# Fitting an antibody to a MarR family regulator

This site on a MarR family transcriptional regulator from Bacillaceae poses a problem of mixed chemistry. Acidic and basic side chains lie among hydrophobic ones, so an antibody must cover greasy surfaces without burying charges unpartnered. All structures and binding effects here are inferred by computation, not observed.

Target: MSYEEYRVFLKLLGKLDFENYIRVTQTEIAKELGMKQPSVARAIKGLLEQDIIRKGPKVGNSNTYRLNPMIGHKGQGINKTKKEYEHLKRIK

Starting Fv: VH: EVQLVESGGGLVQPGGSLRLSCAASGYSINLRSLHWVRQAPGKGLEWVGMILLSLGIIRFNPNFKDRFTISADTSKNTAYLQMNSLRAEDTAVYYCATIDIDVSYFDYWGQGTLVTVSS VL: DIQMTQSPSSLSASVGDRVTITCKSSQSITDSIYGVNFLAWYQQKPGKAPKLLIYWASYLASGVPSRFSGSGSGTDFTLTISSLQPEDFATYYCQQDFSGVITFGQGTKVEIK

Structure prediction before any mutation:
Amino acid sequence: MSYEEYRVFLKLLGKLDFENYIRVTQTEIAKELGMKQPSVARAIKGLLEQDIIRKGPKVGNSNTYRLNPMIGHKGQGINKTKKEYEHLKRIK
Amino acid sequence: EVQLVESGGGLVQPGGSLRLSCAASGYSINLRSLHWVRQAPGKGLEWVGMILLSLGIIRFNPNFKDRFTISADTSKNTAYLQMNSLRAEDTAVYYCATIDIDVSYFDYWGQGTLVTVSS
Amino acid sequence: DIQMTQSPSSLSASVGDRVTITCKSSQSITDSIYGVNFLAWYQQKPGKAPKLLIYWASYLASGVPSRFSGSGSGTDFTLTISSLQPEDFATYYCQQDFSGVITFGQGTKVEIK
């Protein structure tokens, strides 16, 4: 996972509901992270391609994403995923 | 086009071991979770487990009590199901499957490989 | 784990019949905030791998005929075939992915009468 993908992923994790859904615009993510919109779009595409997040149906005009349920529910697997990523980052 | 091909099935005695392969083409196994699903003769579908290579995550149906392991060789674009301490109830057709990233459900399946555990 | 129970286990029907299959989960598989249903339906013919029919309870997969429809929420879900065709004689499975452990219903066999 690239650094830009990791930044977007952590932001999305902070937006999860208790059912691991995220309702967000890419513009909102870009503003909150100080990233350009094309960089956010590439990061989301990479996360989707890696099956880290999955698409959900639109709710109103907003895209929805969910955490791959194999990674865990909100509050169940999130700290383990962060810990595993930070250990990998320190090693290489 | 996405294709999955299982191999390695056959006849094995109870208590034995067998390794199944799932060779993927049309995509990289780094890009999607890869799942094993089995079906005993005349019975329904049972999820066995999965590997998500990008995070190094492996999950199993709890019913398998650590008898199975899942691994992958990215250089061969192939996933493996290692089955140990086999029992008669493990007799089944074993499928590998992956999701379509636009719908997030199993839209791609292999043809299956038969494992027979004879008593 | 979430148990998925299908009804009926089998049925006999004629070409042109309306067929209804139900799937019941042991707990809600609907997102409580947005109402998203984590349910899929698969069709399987003898000797073949399953084929995805419906995802998110009601969305038709690509290439699936419009005579197939899905509905429901919470714990109760329905697959409907509005006018059964000869190629629809198969076994149908529901599947949940609400939890990190995927489970399938036991299947419903649709047979020619």

Numbering is sequential along each chain. Antibody residues are marked VH or VL; unmarked residues are the target's. Each step modifies the incumbent, the best design so far.

## Step 1: VH p.Ser33Trp, p.Leu55Val; VL p.Asp31Arg, p.Val36Ser

What follows from changing size and charge across three loops?

Result: The set is predicted to weaken binding, and yields no reliable pose. In the incumbent, VH Ser33 hydrogen-bonds to Asp51 and VH Leu55 lies against Ile52 and Ile71. Tryptophan may crowd the first site and valine underfill the second.

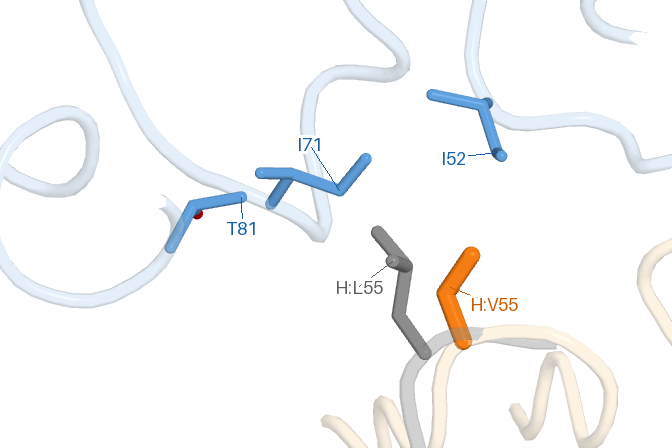
VH p.Leu55Val, overlaid on the earlier pose near Ile52 and Ile71, with the old side chain gray, the new orange and target residues blue. Dashes in these pictures mark polar contacts in a single prediction; only those that persist from model to model count as bonds in the text.

## Step 2: VH p.Asn30Tyr, p.Arg32Lys, p.Leu52Arg; VL p.Trp56Tyr

How do these swaps in CDR-H1, H2 and L2 fare?

Result: They are predicted to weaken binding, leaving the pose uncertain. Arginine brings charge where VH Leu52 meets Ile71 as well as Asp51, while tyrosine offers less surface than VL Trp56 spreads over Lys55, Gly56 and Pro57. Either could matter.

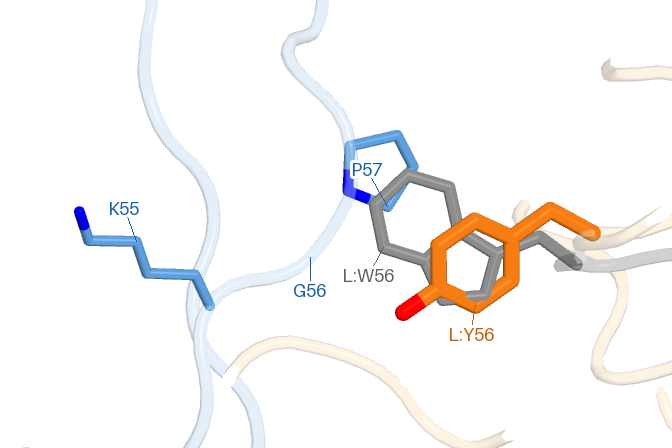
VL p.Trp56Tyr beside Lys55, Gly56 and Pro57.

## Step 3: VH p.Asp102Asn; VL p.Ser99Tyr

What do an amide in CDR-H3 and a ring in CDR-L3 bring?

Result: Predicted binding is essentially unchanged, and the incumbent stays. VL Tyr99 adds hydrogen bonds to Glu19, Asn20 and Arg66, but VH Asn102 forfeits the aspartate's salt bridge with Lys55. Gain and loss may cancel.

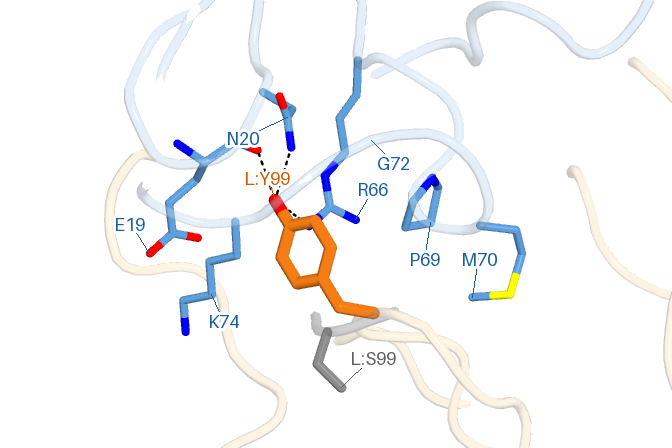
VL p.Ser99Tyr among Glu19, Asn20, Arg66 and Pro69.

## Step 4: VH p.Leu52Phe, p.Ser54Arg

How does CDR-H2 respond to larger side chains?

Result: The pair is predicted to weaken binding, with no dependable pose. The original residues rest against Gln50, Asp51 and Ile71, where space may be limited.

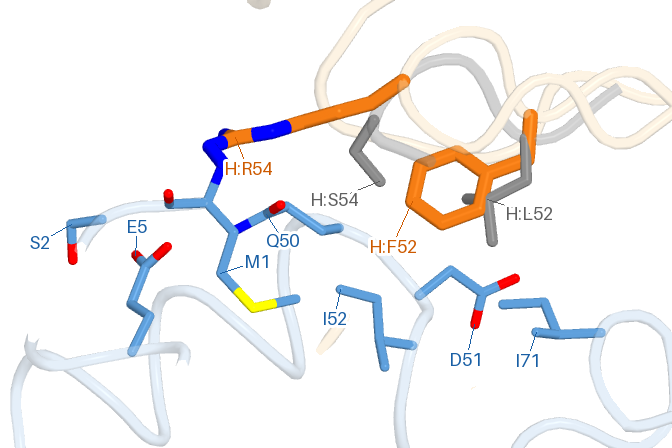
VH p.Leu52Phe and p.Ser54Arg near Gln50, Asp51 and Ile71.

## Step 5: VH p.Ile101Ser; VL p.Ser99Asn

What happens with a polar replacement in each third CDR?

Result: These edits are predicted to strengthen binding and are kept. VH Ile101 only grazes Leu48, whereas serine settles against it; VL Asn99 remains peripheral. Elsewhere, VL Asp31 escapes the like charges of Asp17 and Glu19 and hydrogen-bonds to Tyr21. The smaller side chain may let the antibody seat differently.

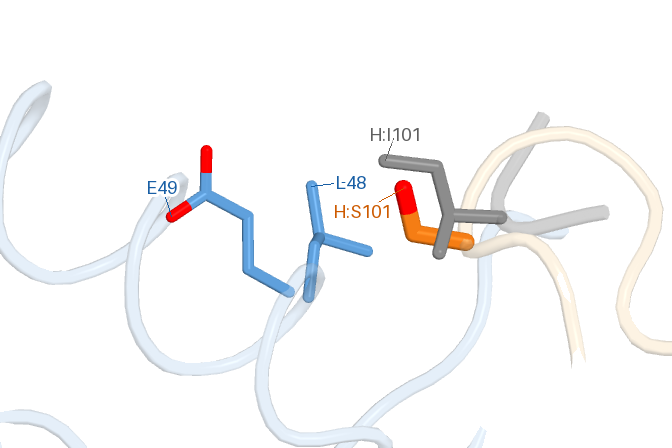
VH p.Ile101Ser beside Leu48 and Glu49.

## Step 6: VH p.Leu31Arg; VL p.Phe98Asp

What if charges replace hydrophobic residues in CDR-H1 and L3?

Result: The change is predicted to strengthen binding greatly, giving a new incumbent. Both old residues make backbone hydrogen bonds, VH Leu31 to Gln50 and VL Phe98 to Arg66. Now VH Arg31 forms a salt bridge with Glu5 and hydrogen-bonds to Gln50, while VL Asp98 pairs with Arg66 and Lys74. Charge matching plausibly explains the gain, though the credit is shared.

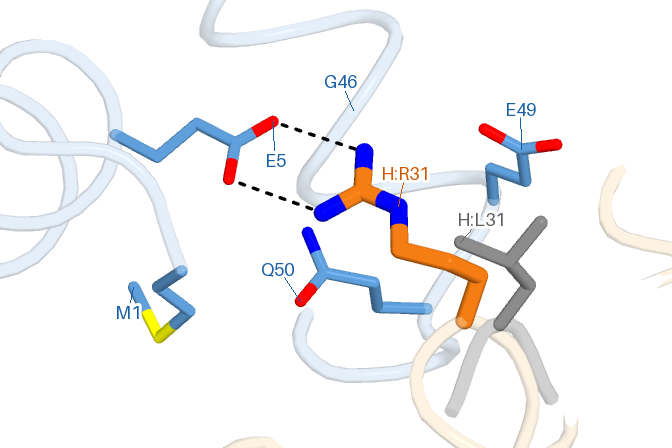
VH p.Leu31Arg near Glu5 and Gln50.

## Step 7: VH p.Arg31Trp, p.Arg32Leu

How does CDR-H1 fare with hydrophobes replacing these arginines?

Result: This is predicted to weaken binding sharply. VH Trp31 still touches Gln50 but loses the hydrogen bond and the Glu5 salt bridge. VH position 32 is marginal before and after, making VH position 31 the likelier cause.

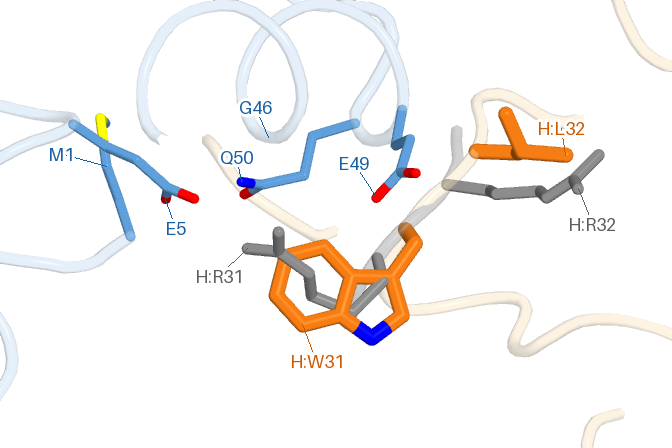
VH p.Arg31Trp and p.Arg32Leu near Glu5, Glu49 and Gln50.

## Step 8: VL p.Phe38Trp, p.Asp97Pro

What do a larger ring in CDR-L1 and proline in L3 do?

Result: Together they are predicted to weaken binding. VL Trp38 extends its reach beyond Arg66 and hydrogen-bonds to Tyr21, but proline cannot keep the salt bridge between VL Asp97 and Arg54. The lost charge may outweigh the added surface.

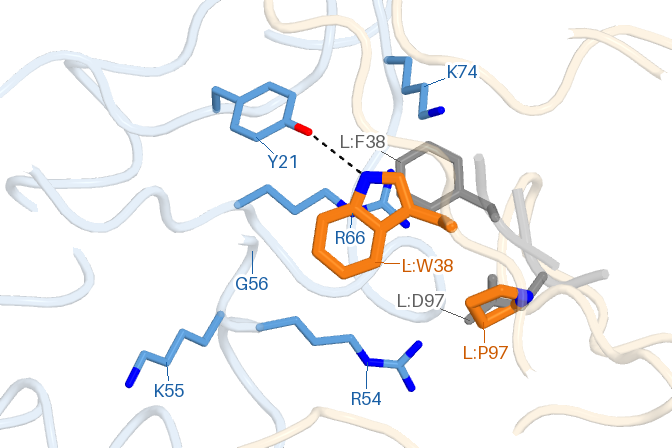
VL p.Phe38Trp and p.Asp97Pro near Tyr21, Arg54 and Arg66.

## Step 9: VH p.Leu55Gly; VL p.Asp97Tyr

What about glycine in CDR-H2 with tyrosine in L3?

Result: The combination is predicted to weaken binding severely, and no trustworthy pose emerges. Glycine removes the leucine nestled among Met1, Phe9, Ile52 and Tyr85, while tyrosine removes Arg54's acidic partner. Both losses could contribute.

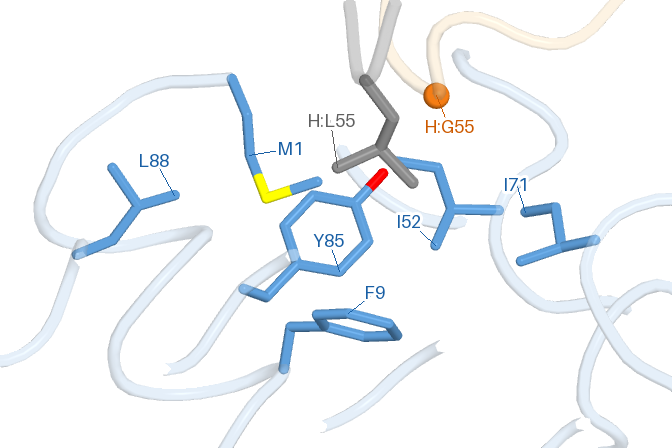
VH p.Leu55Gly amid Met1, Phe9, Ile52 and Tyr85.

## Step 10: VH p.Ser101Met; VL p.Tyr34Trp

What does extra bulk in CDR-H3 and L1 do?

Result: It is predicted to weaken binding. VH Met101 reaches past Leu48 to Lys45 and Glu49, and VL Trp34 trades Pro57 for Arg23. Neighboring CDR-L1 hydrogen bonds to Glu19 and Tyr21 disappear, suggesting a disturbed fit.

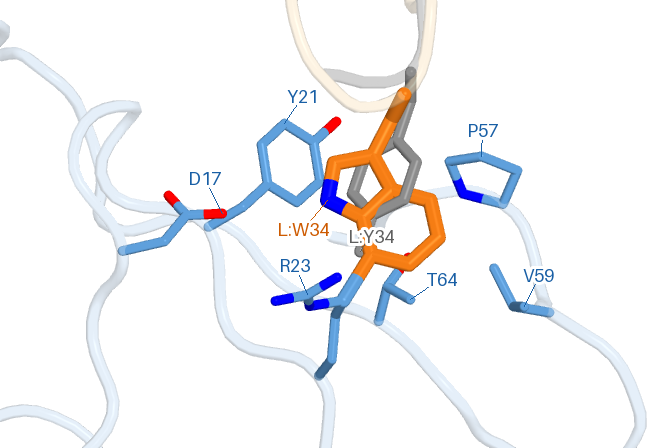
VL p.Tyr34Trp among Tyr21, Arg23, Pro57 and Val59.

## Step 11: VH p.Arg31Asp; VL p.Ser32Thr, p.Ile33Leu, p.Tyr34Gly

How does a charge reversal combine with a reshaped CDR-L1?

Result: These edits are predicted to weaken binding substantially. VH Asp31 cannot pair with acidic Glu5. VL Thr32 loses the serine's hydrogen bonds to Glu19, and VL Gly34 gives up the ring's packing against Tyr21, Pro57, Val59 and Thr64.

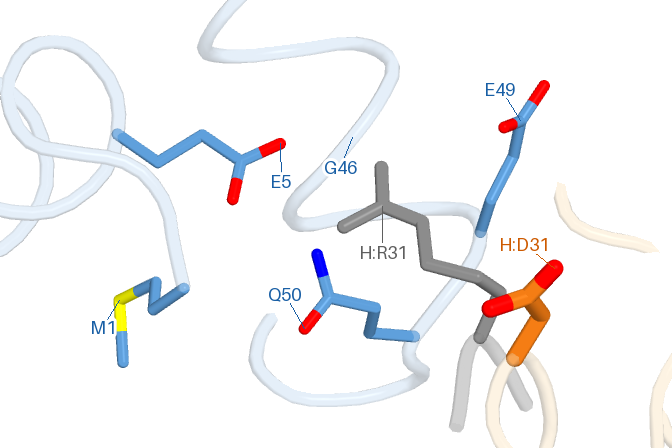
VH p.Arg31Asp near Glu5 and Gln50.

## Step 12: VH p.Val103Thr, p.Asp107Tyr; VL p.Asp31Thr, p.Asn99Ser

What comes of four hydroxyl-bearing replacements?

Result: They are predicted to strengthen binding, and all carry forward. VL Thr31 loses the hydrogen bond to Tyr21 but keeps the packing, and removing an acid near Asp17 and Glu19 may help. VH His35 gains a hydrogen bond to Asp51. The other edited residues make little or no contact, so their roles are unexplained.

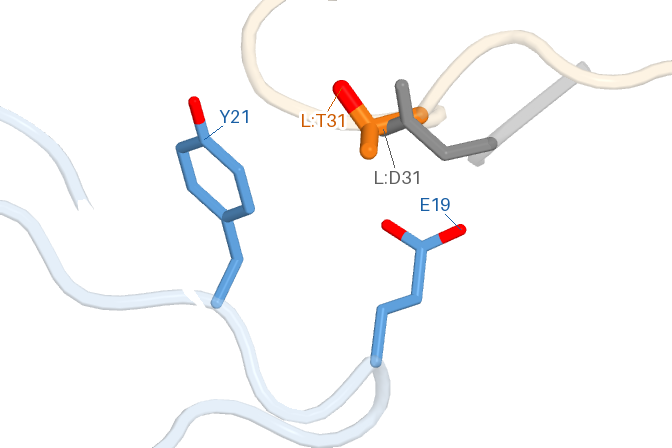
VL p.Asp31Thr beside Glu19 and Tyr21.

## Step 13: VH p.Ser104Gly, p.Tyr105Met; VL p.Ser32Thr, p.Asp97Tyr

How do these changes to CDR-H3, L1 and L3 fare?

Result: The set is predicted to weaken binding markedly. VL Tyr97 gives up salt bridges with Arg54 and Arg66, and VH Gly104 loses the serine's hydrogen bond to the Lys55 backbone. VL Thr32 keeps its Glu19 bonds here, so it seems less to blame.

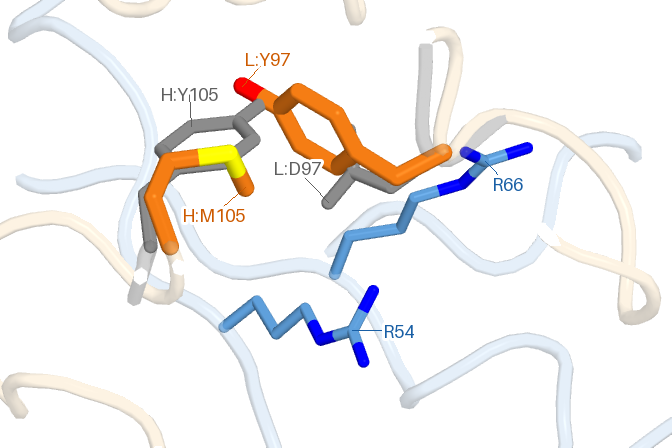
VL p.Asp97Tyr and VH p.Tyr105Met near Arg54 and Arg66.

## Step 14: VH p.Arg31Leu, p.Ser101Thr

What if CDR-H1 regains its leucine while H3 gains a methyl group?

Result: The pair is predicted to weaken binding. VH Leu31 touches Glu49 and Gln50 but leaves Glu5 unpaired. VH Thr101 sits more loosely against Leu48 and Glu49 than serine does.

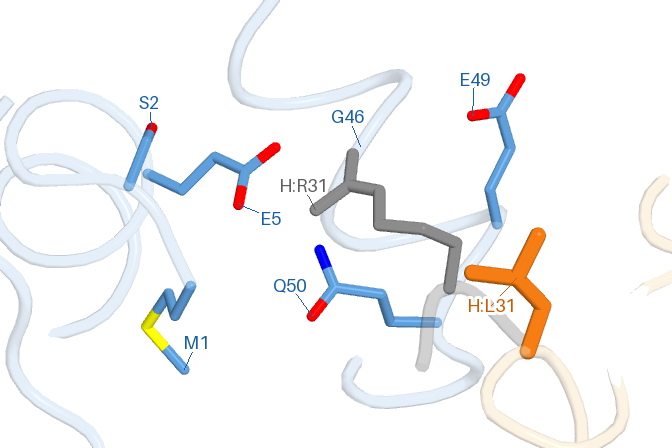
VH p.Arg31Leu near Glu5, Glu49 and Gln50.

## Step 15: VH p.Asp102Ala, p.Ser104Asn; VL p.Val36Phe, p.Ile102Val

What follows from resizing residues in CDR-H3, L1 and L3?

Result: This is predicted to weaken binding. VH Asn104 keeps the Lys55 backbone bond and VL Val102 still meets Met70, but VL Phe36 trades Tyr21 for Gly56, and VH His35 loses its bond to Asp51. The contacts identify no clear cause.

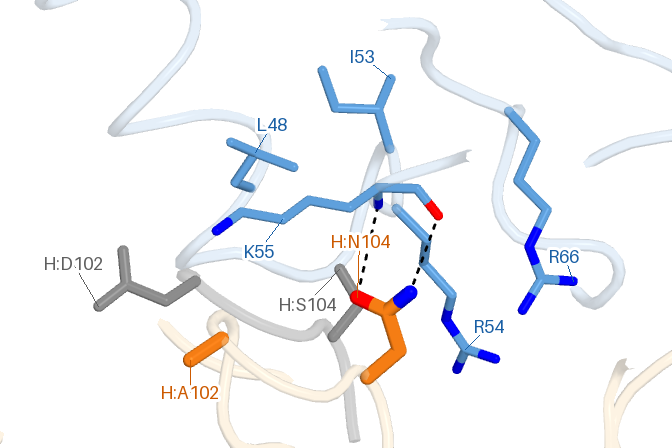
VH p.Ser104Asn and p.Asp102Ala near Arg54 and Lys55.

## Step 16: VH p.Asn30Arg, p.Arg31Tyr, p.Ser54Ala, p.Asp102Thr

What if arginine shifts one place along CDR-H1, alongside H2 and H3 edits?

Result: The variant is predicted to weaken binding greatly. VH Arg30 finds no stable partner, VH Tyr31 loses the Glu5 salt bridge, and both it and VH Ala54 drop hydrogen bonds to Gln50. The charge's exact placement appears important.

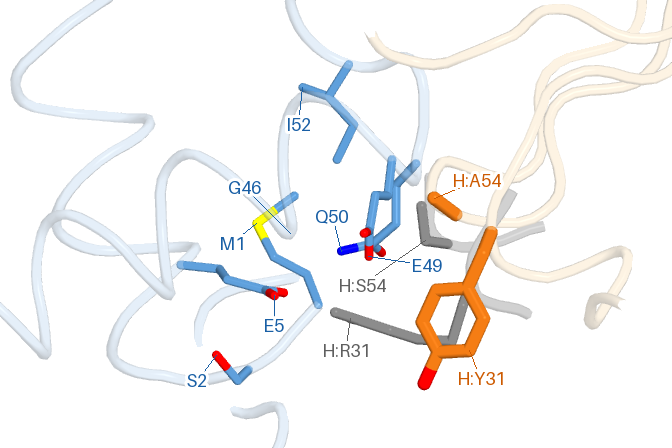
VH p.Arg31Tyr and p.Ser54Ala near Glu5, Gln50 and Ile52.

## Step 17: VH p.Ser33Ala; VL p.Ser99Glu

What happens when CDR-H1 sheds a hydroxyl and L3 gains an acid?

Result: Predicted binding holds about level, and the incumbent stands. VH Ala33 loses the hydrogen bond to Asp51, suggesting that bond is dispensable. VL Glu99, like serine, only brushes Pro69.

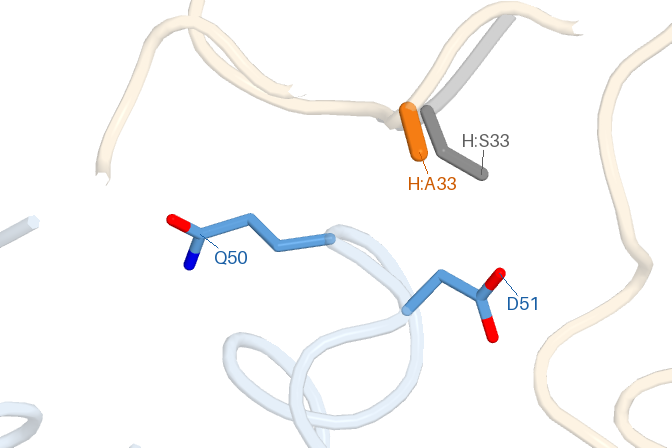
VH p.Ser33Ala beside Gln50 and Asp51.

## What this target asks of a binder

The best design comes from step 12: VH: EVQLVESGGGLVQPGGSLRLSCAASGYSINRRSLHWVRQAPGKGLEWVGMILLSLGIIRFNPNFKDRFTISADTSKNTAYLQMNSLRAEDTAVYYCATIDSDTSYFYYWGQGTLVTVSS VL: DIQMTQSPSSLSASVGDRVTITCKSSQSITTSIYGVNFLAWYQQKPGKAPKLLIYWASYLASGVPSRFSGSGSGTDFTLTISSLQPEDFATYYCQQDDSGVITFGQGTKVEIK

It carries VH p.Leu31Arg, p.Ile101Ser, p.Val103Thr and p.Asp107Tyr, with VL p.Asp31Thr and p.Phe98Asp. Its modelled interface is confident, and it is predicted to bind much more strongly than the start.

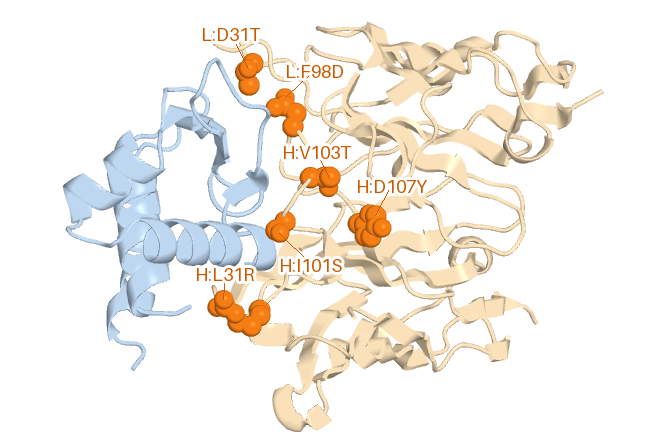
The final complex, target pale blue and binder pale orange, with side chains that differ from the start as orange spheres.

Since edits always come in groups, individual preferences are inferences. The predictions favor matched charges most clearly: arginine at VH 31 for Glu5, aspartate at VL 97 for Arg54 and Arg66, and aspartate at VL 98 for Lys74.

Around these, they favor leucines at VH 52 and 55 against the Ile52 and Ile71 patch, tyrosine at VL 34 over Tyr21 and Val59, and tryptophan at VL 56 over Pro57. VH Trp47, VH Met50 and VL Ile102 cover Met70. Small side chains suit VH 33 and 101, while VL 99 is tolerant.

The predictions argue against breaking the salt bridges at VH 31 and VL 97, keeping an acid at VL 31 near Asp17 and Glu19, or adding bulk merely to gain contacts.